Antibody Fv variants against phosphoribosyl-ATP pyrophosphatase

The target was a bacterial phosphoribosyl-ATP pyrophosphatase, an enzyme of histidine biosynthesis. The modelled binding site was a mostly helical surface rich in glutamate, with a few aromatic, aliphatic and basic side chains and two short stretches of loop.

Target sequence: MNNEQSLAFLSKLEKVIQDRLQNPSEESYTSKIAQKGVNKVAQKVGEEAVETVIEAVNGTEELLKEEAADLIYHLLLLLNYKGLELKDIVKVLEKRHS

Starting Fv: VH: QVQLVESGGGVVQPGRSLRLSCAASGFTFSKSNMHWVRQTPDRGLEWVAIIRYEGNTTFYADSVKGRFTISRDNYKNTLYLQMNSLRAEDTAVYFCARLVLGPTLGESGEYWGQGTLVTVSS VL: DIQMTQSPSTLSASVGDRVTITCRASQSVRRRLAWYQQKPGKAPKLLIYKADNLSTGVPSRFSGSGSGTEFTLTISGLQPDDFVTYYCLQYRKGYTFGQGTKVEIK

This is the structural model for those sequences.
């Protein structure tokens, strides 16, 4: 997968998360965690951030990739739970470099 | 629907070889990490091997390292376990499995076959 | 290799009981610990991953906790279908199952 395809997948993932927030399902992890409220979603972001740091410092490349993927997923969930999107964050970063 | 179907089990003498196959359907096999797990009534579940979809990287349990080889054919959607220098303690039901152990975007990512029996006895 | 020890090996209980099963790792696995249920003649079914996350379709009476080297599976309000065998699995360094815990009706 090239860089453009990988970045496009983040947009696809975000749309799936938005759908699961709008159309809850007992089969969906996203729906289950979101139904527990923002404190639980925020807790998951914090947990995955810590695991990412541990694997970066004292783990393996493979474990680091797994934990970073979980972190990205839960961060997107938290942002969308609060009515924000990835593009809003990218705009902040763009302003800092423009 | 997802199916994993093991075959190739049977009765063999110690020191002989067997090759197990697992036919997969109903999911994207070529982008899945695949596992072999074995089970006996007295020792329970024992993980045997993994083959990752990226680069076909493999890892083995210490008990089988050097004797067993996991491989895959993504064109045939088939997982293999080549078992050489078989010992009595290798007697077990062998499962192929797709283990994800993480959040998924859809249905559960865990799939298991029905198992195939390997008996190693003189 | 990381060794995994489950206790108890066998547990007797009644429908409606709350039970706990413990799994101990020989070295830290952080939160990379899963719980499986296995009914006789069936393949294992994932219940819990990453210590406390319920897998898809698993009832809320199942819960997991712990980190590092000690973990518990709790079943609140045992149902008839829960009198089966449970395994823990560490997946931080390779993959290691515990020896299993059989839950039997008293």

All structures were predicted, and changes in binding were judged by computation, with nothing measured in the lab. Antibody residues are marked HC (heavy chain) or LC (light chain), and unmarked residues belong to the target. Numbering runs sequentially along each chain and follows no antibody scheme. Each variant was built on, and compared with, the best design at that point, called the parent sequence.

1. The HC Leu105Ile variant was predicted to bind about as strongly as the starting Fv. In CDR-H3, the leucine had rested against target Leu13, Val16 and Tyr73 and made a backbone hydrogen bond to Arg20. Isoleucine, equal in size but branched nearer the backbone, kept only the contacts with Leu13 and Val16. A hydrophobic side chain on part of this patch was apparently sufficient. The parent sequence was retained.

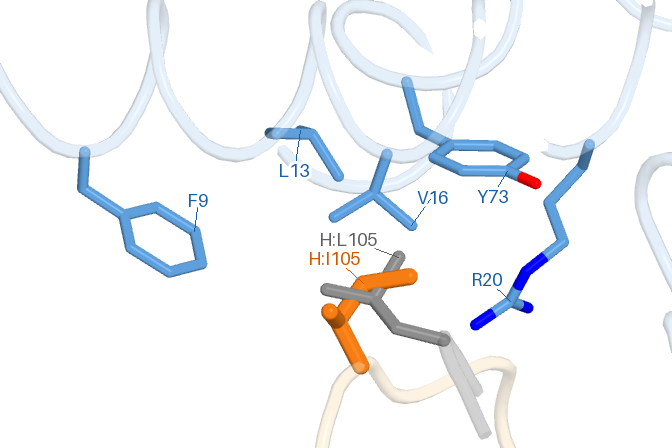
HC Leu105Ile beside target Leu13, Val16, Arg20 and Tyr73, with the old side chain in gray, the new one in orange and target residues in blue. The close-ups each come from a single predicted structure, whose polar contacts are dashed; the text goes by what most predictions agree on, which may be fewer bonds.

2. Here LC Asn53His/Arg92Leu sharply lowered predicted binding. LC Asn53 in CDR-L2 had formed a hydrogen bond with target Lys44, and LC Arg92 in CDR-L3 a salt bridge with Glu55. The variant could not be placed reliably on the target, so its contacts were unknown. Leucine cannot pair with a carboxylate, and histidine may have fitted poorly beside the lysine, but the two effects were not separated. Neither substitution was kept.

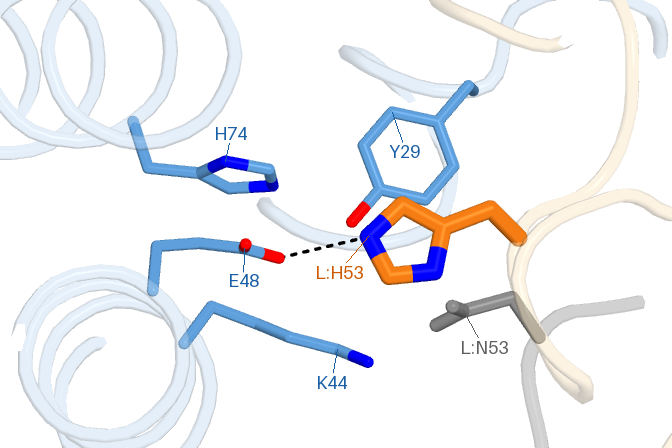
LC Asn53His with target Tyr29, Lys44, Glu48 and His74.

3. The binder was modified through LC Arg32Tyr/Lys50Arg, and its computed affinity fell steeply. LC Arg32 in CDR-L1 had lain against target Leu63 and Glu66 and paired with Glu67, while LC Lys50 in CDR-L2 had formed salt bridges with Glu48, Glu67 and Asp70. No dependable model of the new complex emerged. Tyrosine removed a positive charge from this acidic cluster, and arginine, though still positive, may have been too bulky for the lysine's place. Either could have caused the drop, and the pair was discarded.

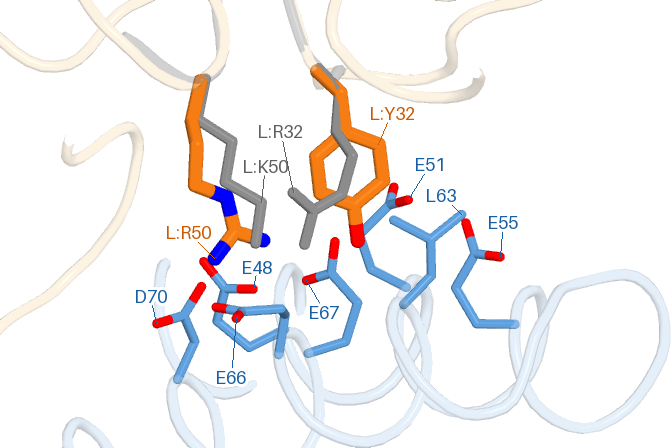
LC Arg32Tyr/Lys50Arg, laid onto the earlier design's pose, with target Glu48, Leu63, Glu66, Glu67 and Asp70.

4. Relative to the parent sequence, HC Pro103Ile/Thr104Pro was predicted to be beneficial for binding. In CDR-H3, HC Pro103 had only grazed target Asp70, and HC Thr104 had made no lasting contact. The new isoleucine settled against Tyr29, Asp70, Tyr73 and His74, and the new proline also met Tyr29, although HC Leu105 lost touch with Val16. Fuller nonpolar coverage of the aromatic rings probably explained the gain, with the relocated proline perhaps helping to shape the loop. Both substitutions entered the parent sequence.

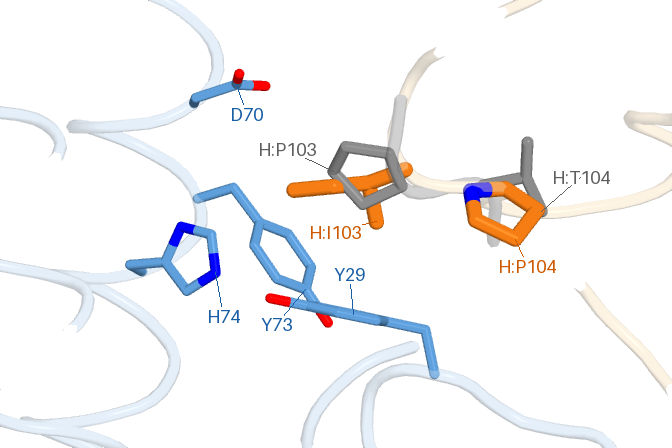
HC Pro103Ile/Thr104Pro with target Tyr29, Asp70, Tyr73 and His74.

5. For HC Arg52Leu/LC Arg31Gly, the modelled binding outlook was strongly negative. HC Arg52 in CDR-H2 had leaned on target Glu62. LC Arg31 in CDR-L1 had paired with Glu47 and touched Glu51, while sitting near the like charge of Lys44. The variant had no trustworthy bound position. Losing two positive side chains next to glutamates plausibly outweighed any relief from repulsion by Lys44, and glycine may also have loosened the loop. The parent sequence stood.

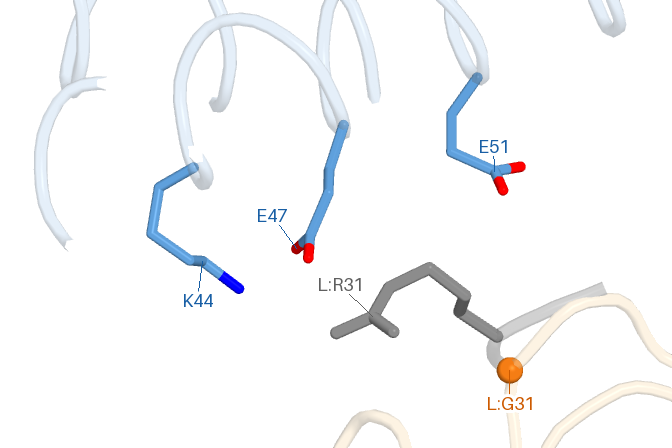
LC Arg31Gly with target Lys44, Glu47 and Glu51.

6. In the prediction, HC Leu105Ala/LC Arg30Tyr seemed to hurt binding badly. HC Leu105 had contacted target Leu13 and Tyr73, and LC Arg30 in CDR-L1 had combined a salt bridge to Glu51 with packing against Ile54. The new complex was too uncertain for its contacts to be read. Alanine was probably too short for the hydrophobic patch, and tyrosine could not supply the lost charge, but the share due to each was unknown. Both were dropped.

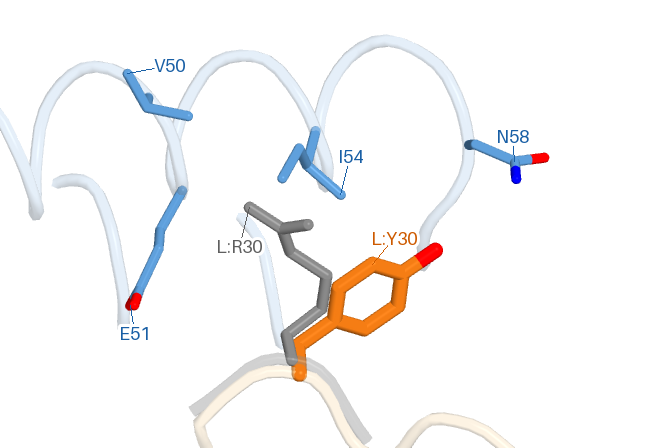
LC Arg30Tyr with target Val50, Glu51, Ile54 and Asn58.

7. The LC Thr56Leu variant was expected to bind more strongly. The threonine in CDR-L2 had only brushed target Glu27, whereas leucine lay against both Glu27 and Ser28 in a target loop. Polar residues still offer backbone and methylene groups to pack against, and the longer side chain probably reached surface that threonine could not. The substitution was carried forward.

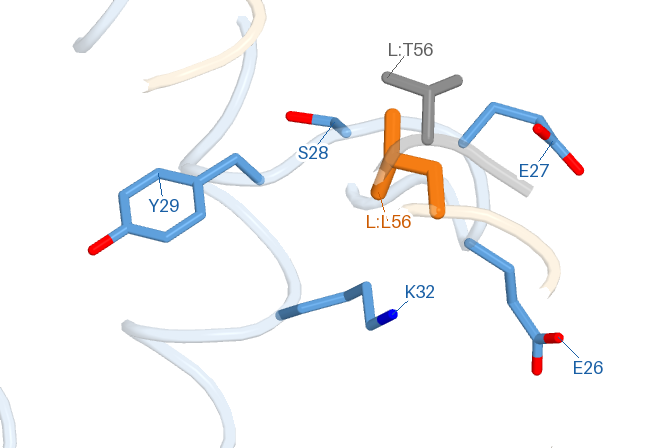
LC Thr56Leu with target Glu26, Glu27, Ser28, Tyr29 and Lys32.

8. Here LC Asp52Glu/Ser55Asp kept predicted binding roughly steady. In CDR-L2, LC Asp52 had formed a salt bridge with target Lys44 while lying near the like-charged Glu47. Glutamate lost the bridge and stayed near Glu47, and LC position 55 only skimmed Lys32 as either serine or aspartate. The bridge may therefore have been worth little, unless the second substitution offset its loss. The parent sequence was unchanged.

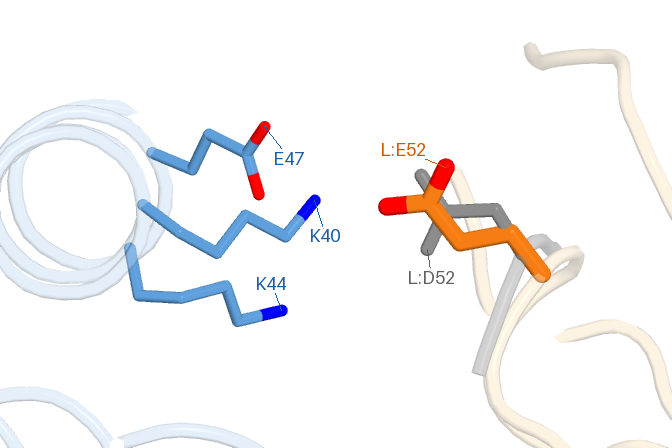
LC Asp52Glu with target Lys40, Lys44 and Glu47.

9. The binder was altered through HC Ile103Val/LC Asn53Arg, and its modelled affinity fell. HC Ile103 had covered target Tyr29, Asp70, Tyr73 and His74, but valine, one carbon smaller, scarcely reached Asp70, and HC Pro104 also parted from Tyr29. LC Arg53 exchanged the hydrogen bond to Lys44 for contact with Tyr29 and salt bridges to Glu48 and Asp70, while LC Val58 gained a backbone hydrogen bond to Lys32. These additions apparently did not make up for the lost CDR-H3 packing, which the smaller valine or the intruding arginine could have disturbed. The variant was set aside.

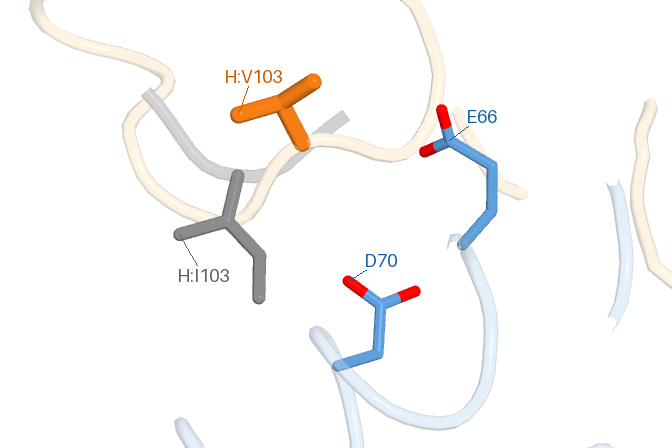
HC Ile103Val, with the old binder laid onto the new pose, beside target Glu66 and Asp70.

10. Compared with the parent sequence, LC Arg30Asn was predicted to be detrimental to binding. The arginine had stretched along target Glu51 and Ile54 and formed a salt bridge with Glu51, whereas asparagine offered only a hydrogen bond to Glu55. Elsewhere, HC Arg52 lost its packing against Glu62, and LC Arg31 lost a salt bridge it had made with Glu48. This single substitution suggested that LC position 30 benefited from length and positive charge, consistent with variant 6. Arginine was retained.

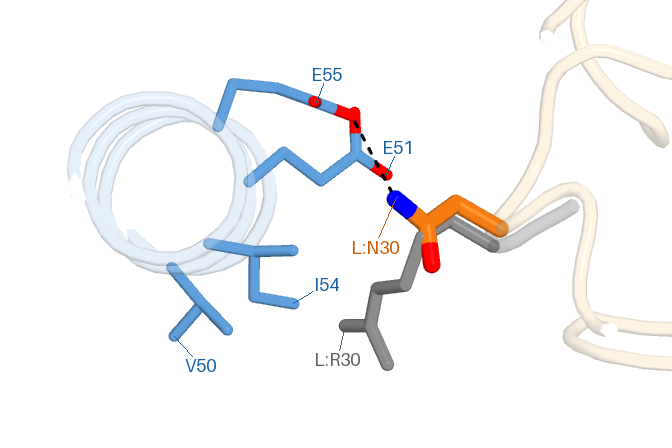
LC Arg30Asn with target Val50, Glu51, Ile54 and Glu55.

11. The computed binding outlook for HC Arg52Phe/Pro104Phe was negative. HC Phe52 still lay against target Glu62 but could not reproduce the arginine's salt bridge. HC Phe104 found no consistent partner where proline had touched Tyr29, and neighboring HC Ile103 lost its contact with Asp70. The missing charge, a change in CDR-H3 shape, or both could have been responsible. Neither substitution was adopted.

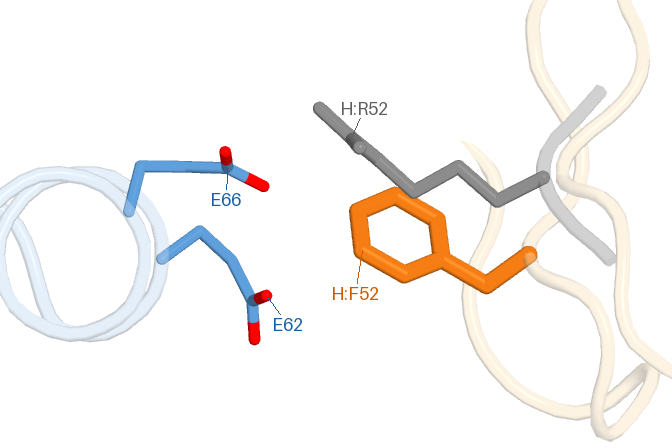
HC Arg52Phe with target Glu62 and Glu66.

12. As modelled, HC Asn33Asp seemed neutral for binding. This CDR-H1 position made no persistent contact with the target as either residue, which probably explained why an extra negative charge was tolerated against so acidic a partner. HC Arg52 lost its packing against target Glu62 at no evident cost. The parent sequence stayed as it was.

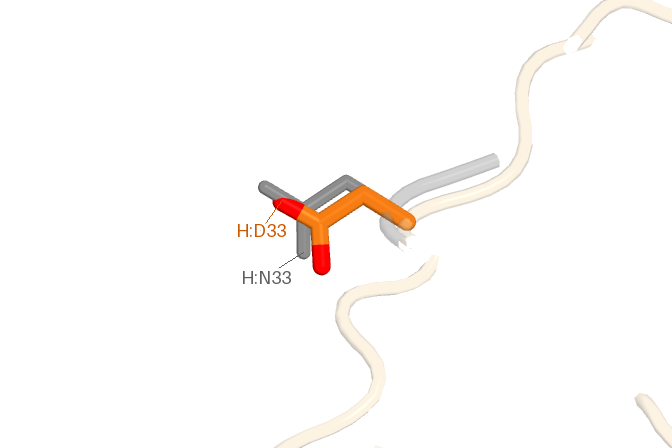
HC Asn33Asp, with no target residue close enough to be drawn.

13. The LC Arg92Asn variant was predicted to bind far less strongly. The arginine had formed a salt bridge from CDR-L3 to target Glu55, and with the short, neutral asparagine the Fv had no reliable placement. This pointed to the charge pair as an important anchor. It also suggested that losing LC Arg92 could have been enough to account for variant 2. The substitution was rejected.

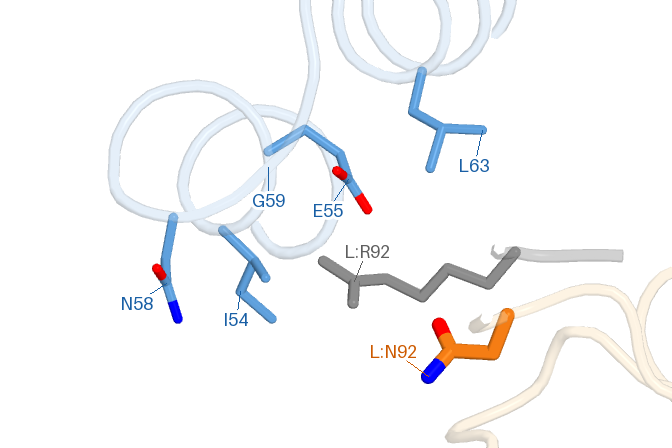
LC Arg92Asn with target Ile54, Glu55, Asn58, Gly59 and Leu63.

14. Here HC Arg52Lys/Gly102Ile raised predicted binding. Lysine preserved the salt bridge to target Glu62 without the arginine's additional packing. In CDR-H3, HC Ile102 made glancing contact with Glu66, where glycine had had no steady partner, and elsewhere LC Arg31 lost its bridge to Glu48. These contacts did not explain the improvement. Replacing glycine may have stiffened the loop, but neither substitution was tested alone. Both joined the parent sequence.

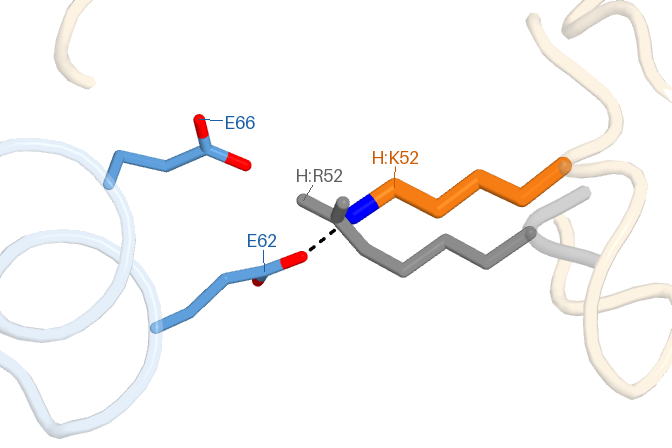
HC Arg52Lys with target Glu62 and Glu66.

15. The binder was modified through HC Leu105Ile/LC Ser55Ala, and its expected affinity held about steady. HC Leu105 had by now touched only target Tyr73, and isoleucine reached both Leu13 and Tyr73. LC position 55 remained at the fringe of Lys32. As in variants 1 and 8, the HC position seemed to accept either isomer and the LC position to contribute little. The parent sequence was kept.

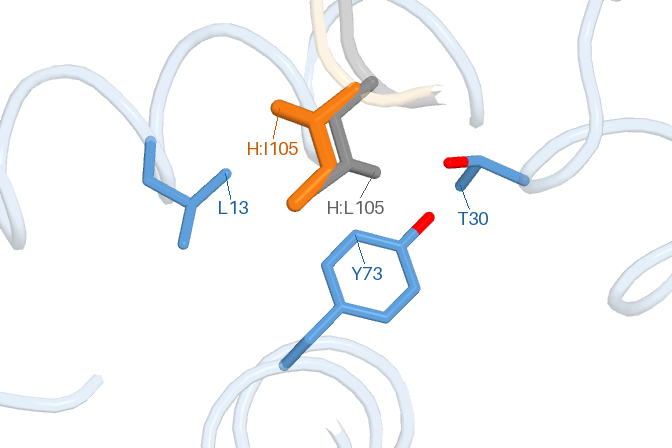
HC Leu105Ile with target Leu13, Thr30 and Tyr73.

The best design was variant 14, which carried HC Arg52Lys/Gly102Ile/Pro103Ile/Thr104Pro and LC Thr56Leu. It was predicted to bind far better than the starting Fv, and its interface was modelled with moderate confidence.

Final Fv: VH: QVQLVESGGGVVQPGRSLRLSCAASGFTFSKSNMHWVRQTPDRGLEWVAIIKYEGNTTFYADSVKGRFTISRDNYKNTLYLQMNSLRAEDTAVYFCARLVLIIPLGESGEYWGQGTLVTVSS VL: DIQMTQSPSTLSASVGDRVTITCRASQSVRRRLAWYQQKPGKAPKLLIYKADNLSLGVPSRFSGSGSGTEFTLTISGLQPDDFVTYYCLQYRKGYTFGQGTKVEIK

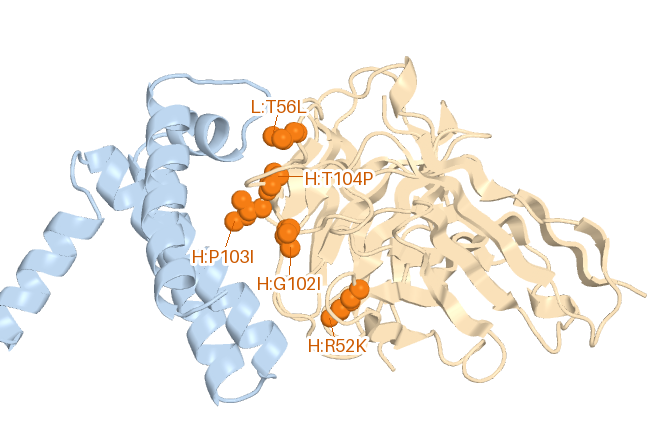
The whole final complex, with the target in pale blue, the binder in pale orange and the side chains that differ from the start as orange spheres.

Against this target, the predictions favored long, positive side chains across the acidic helices. The clearest cases, each tested alone, were LC Arg92 facing target Glu55 and LC Arg30 facing Glu51 and Ile54. LC Arg31 at Glu47, LC Arg32 at Glu67, LC Lys50 among Glu48, Glu67 and Asp70, and a lysine or arginine at HC position 52 facing Glu62 completed the set, though these were changed only in pairs.

The predictions also favored close nonpolar packing alongside those charges: HC Ile103 and HC Pro104 at the patch formed by target Tyr29, Tyr73 and His74, leucine or isoleucine at HC position 105, and LC Leu56 against Glu27 and Lys32. HC Ile102 was favored together with HC Lys52, while HC position 33 and LC positions 52 and 55 tolerated the substitutions tried. The main change to avoid was replacing an interface arginine with a neutral residue, since every variant that did so lost predicted binding. On the weaker evidence of paired substitutions, the predictions also disfavored shrinking HC Ile103 or HC Leu105, putting phenylalanine in place of HC Pro104, and enlarging LC Asn53 at the expense of its hydrogen bond to target Lys44.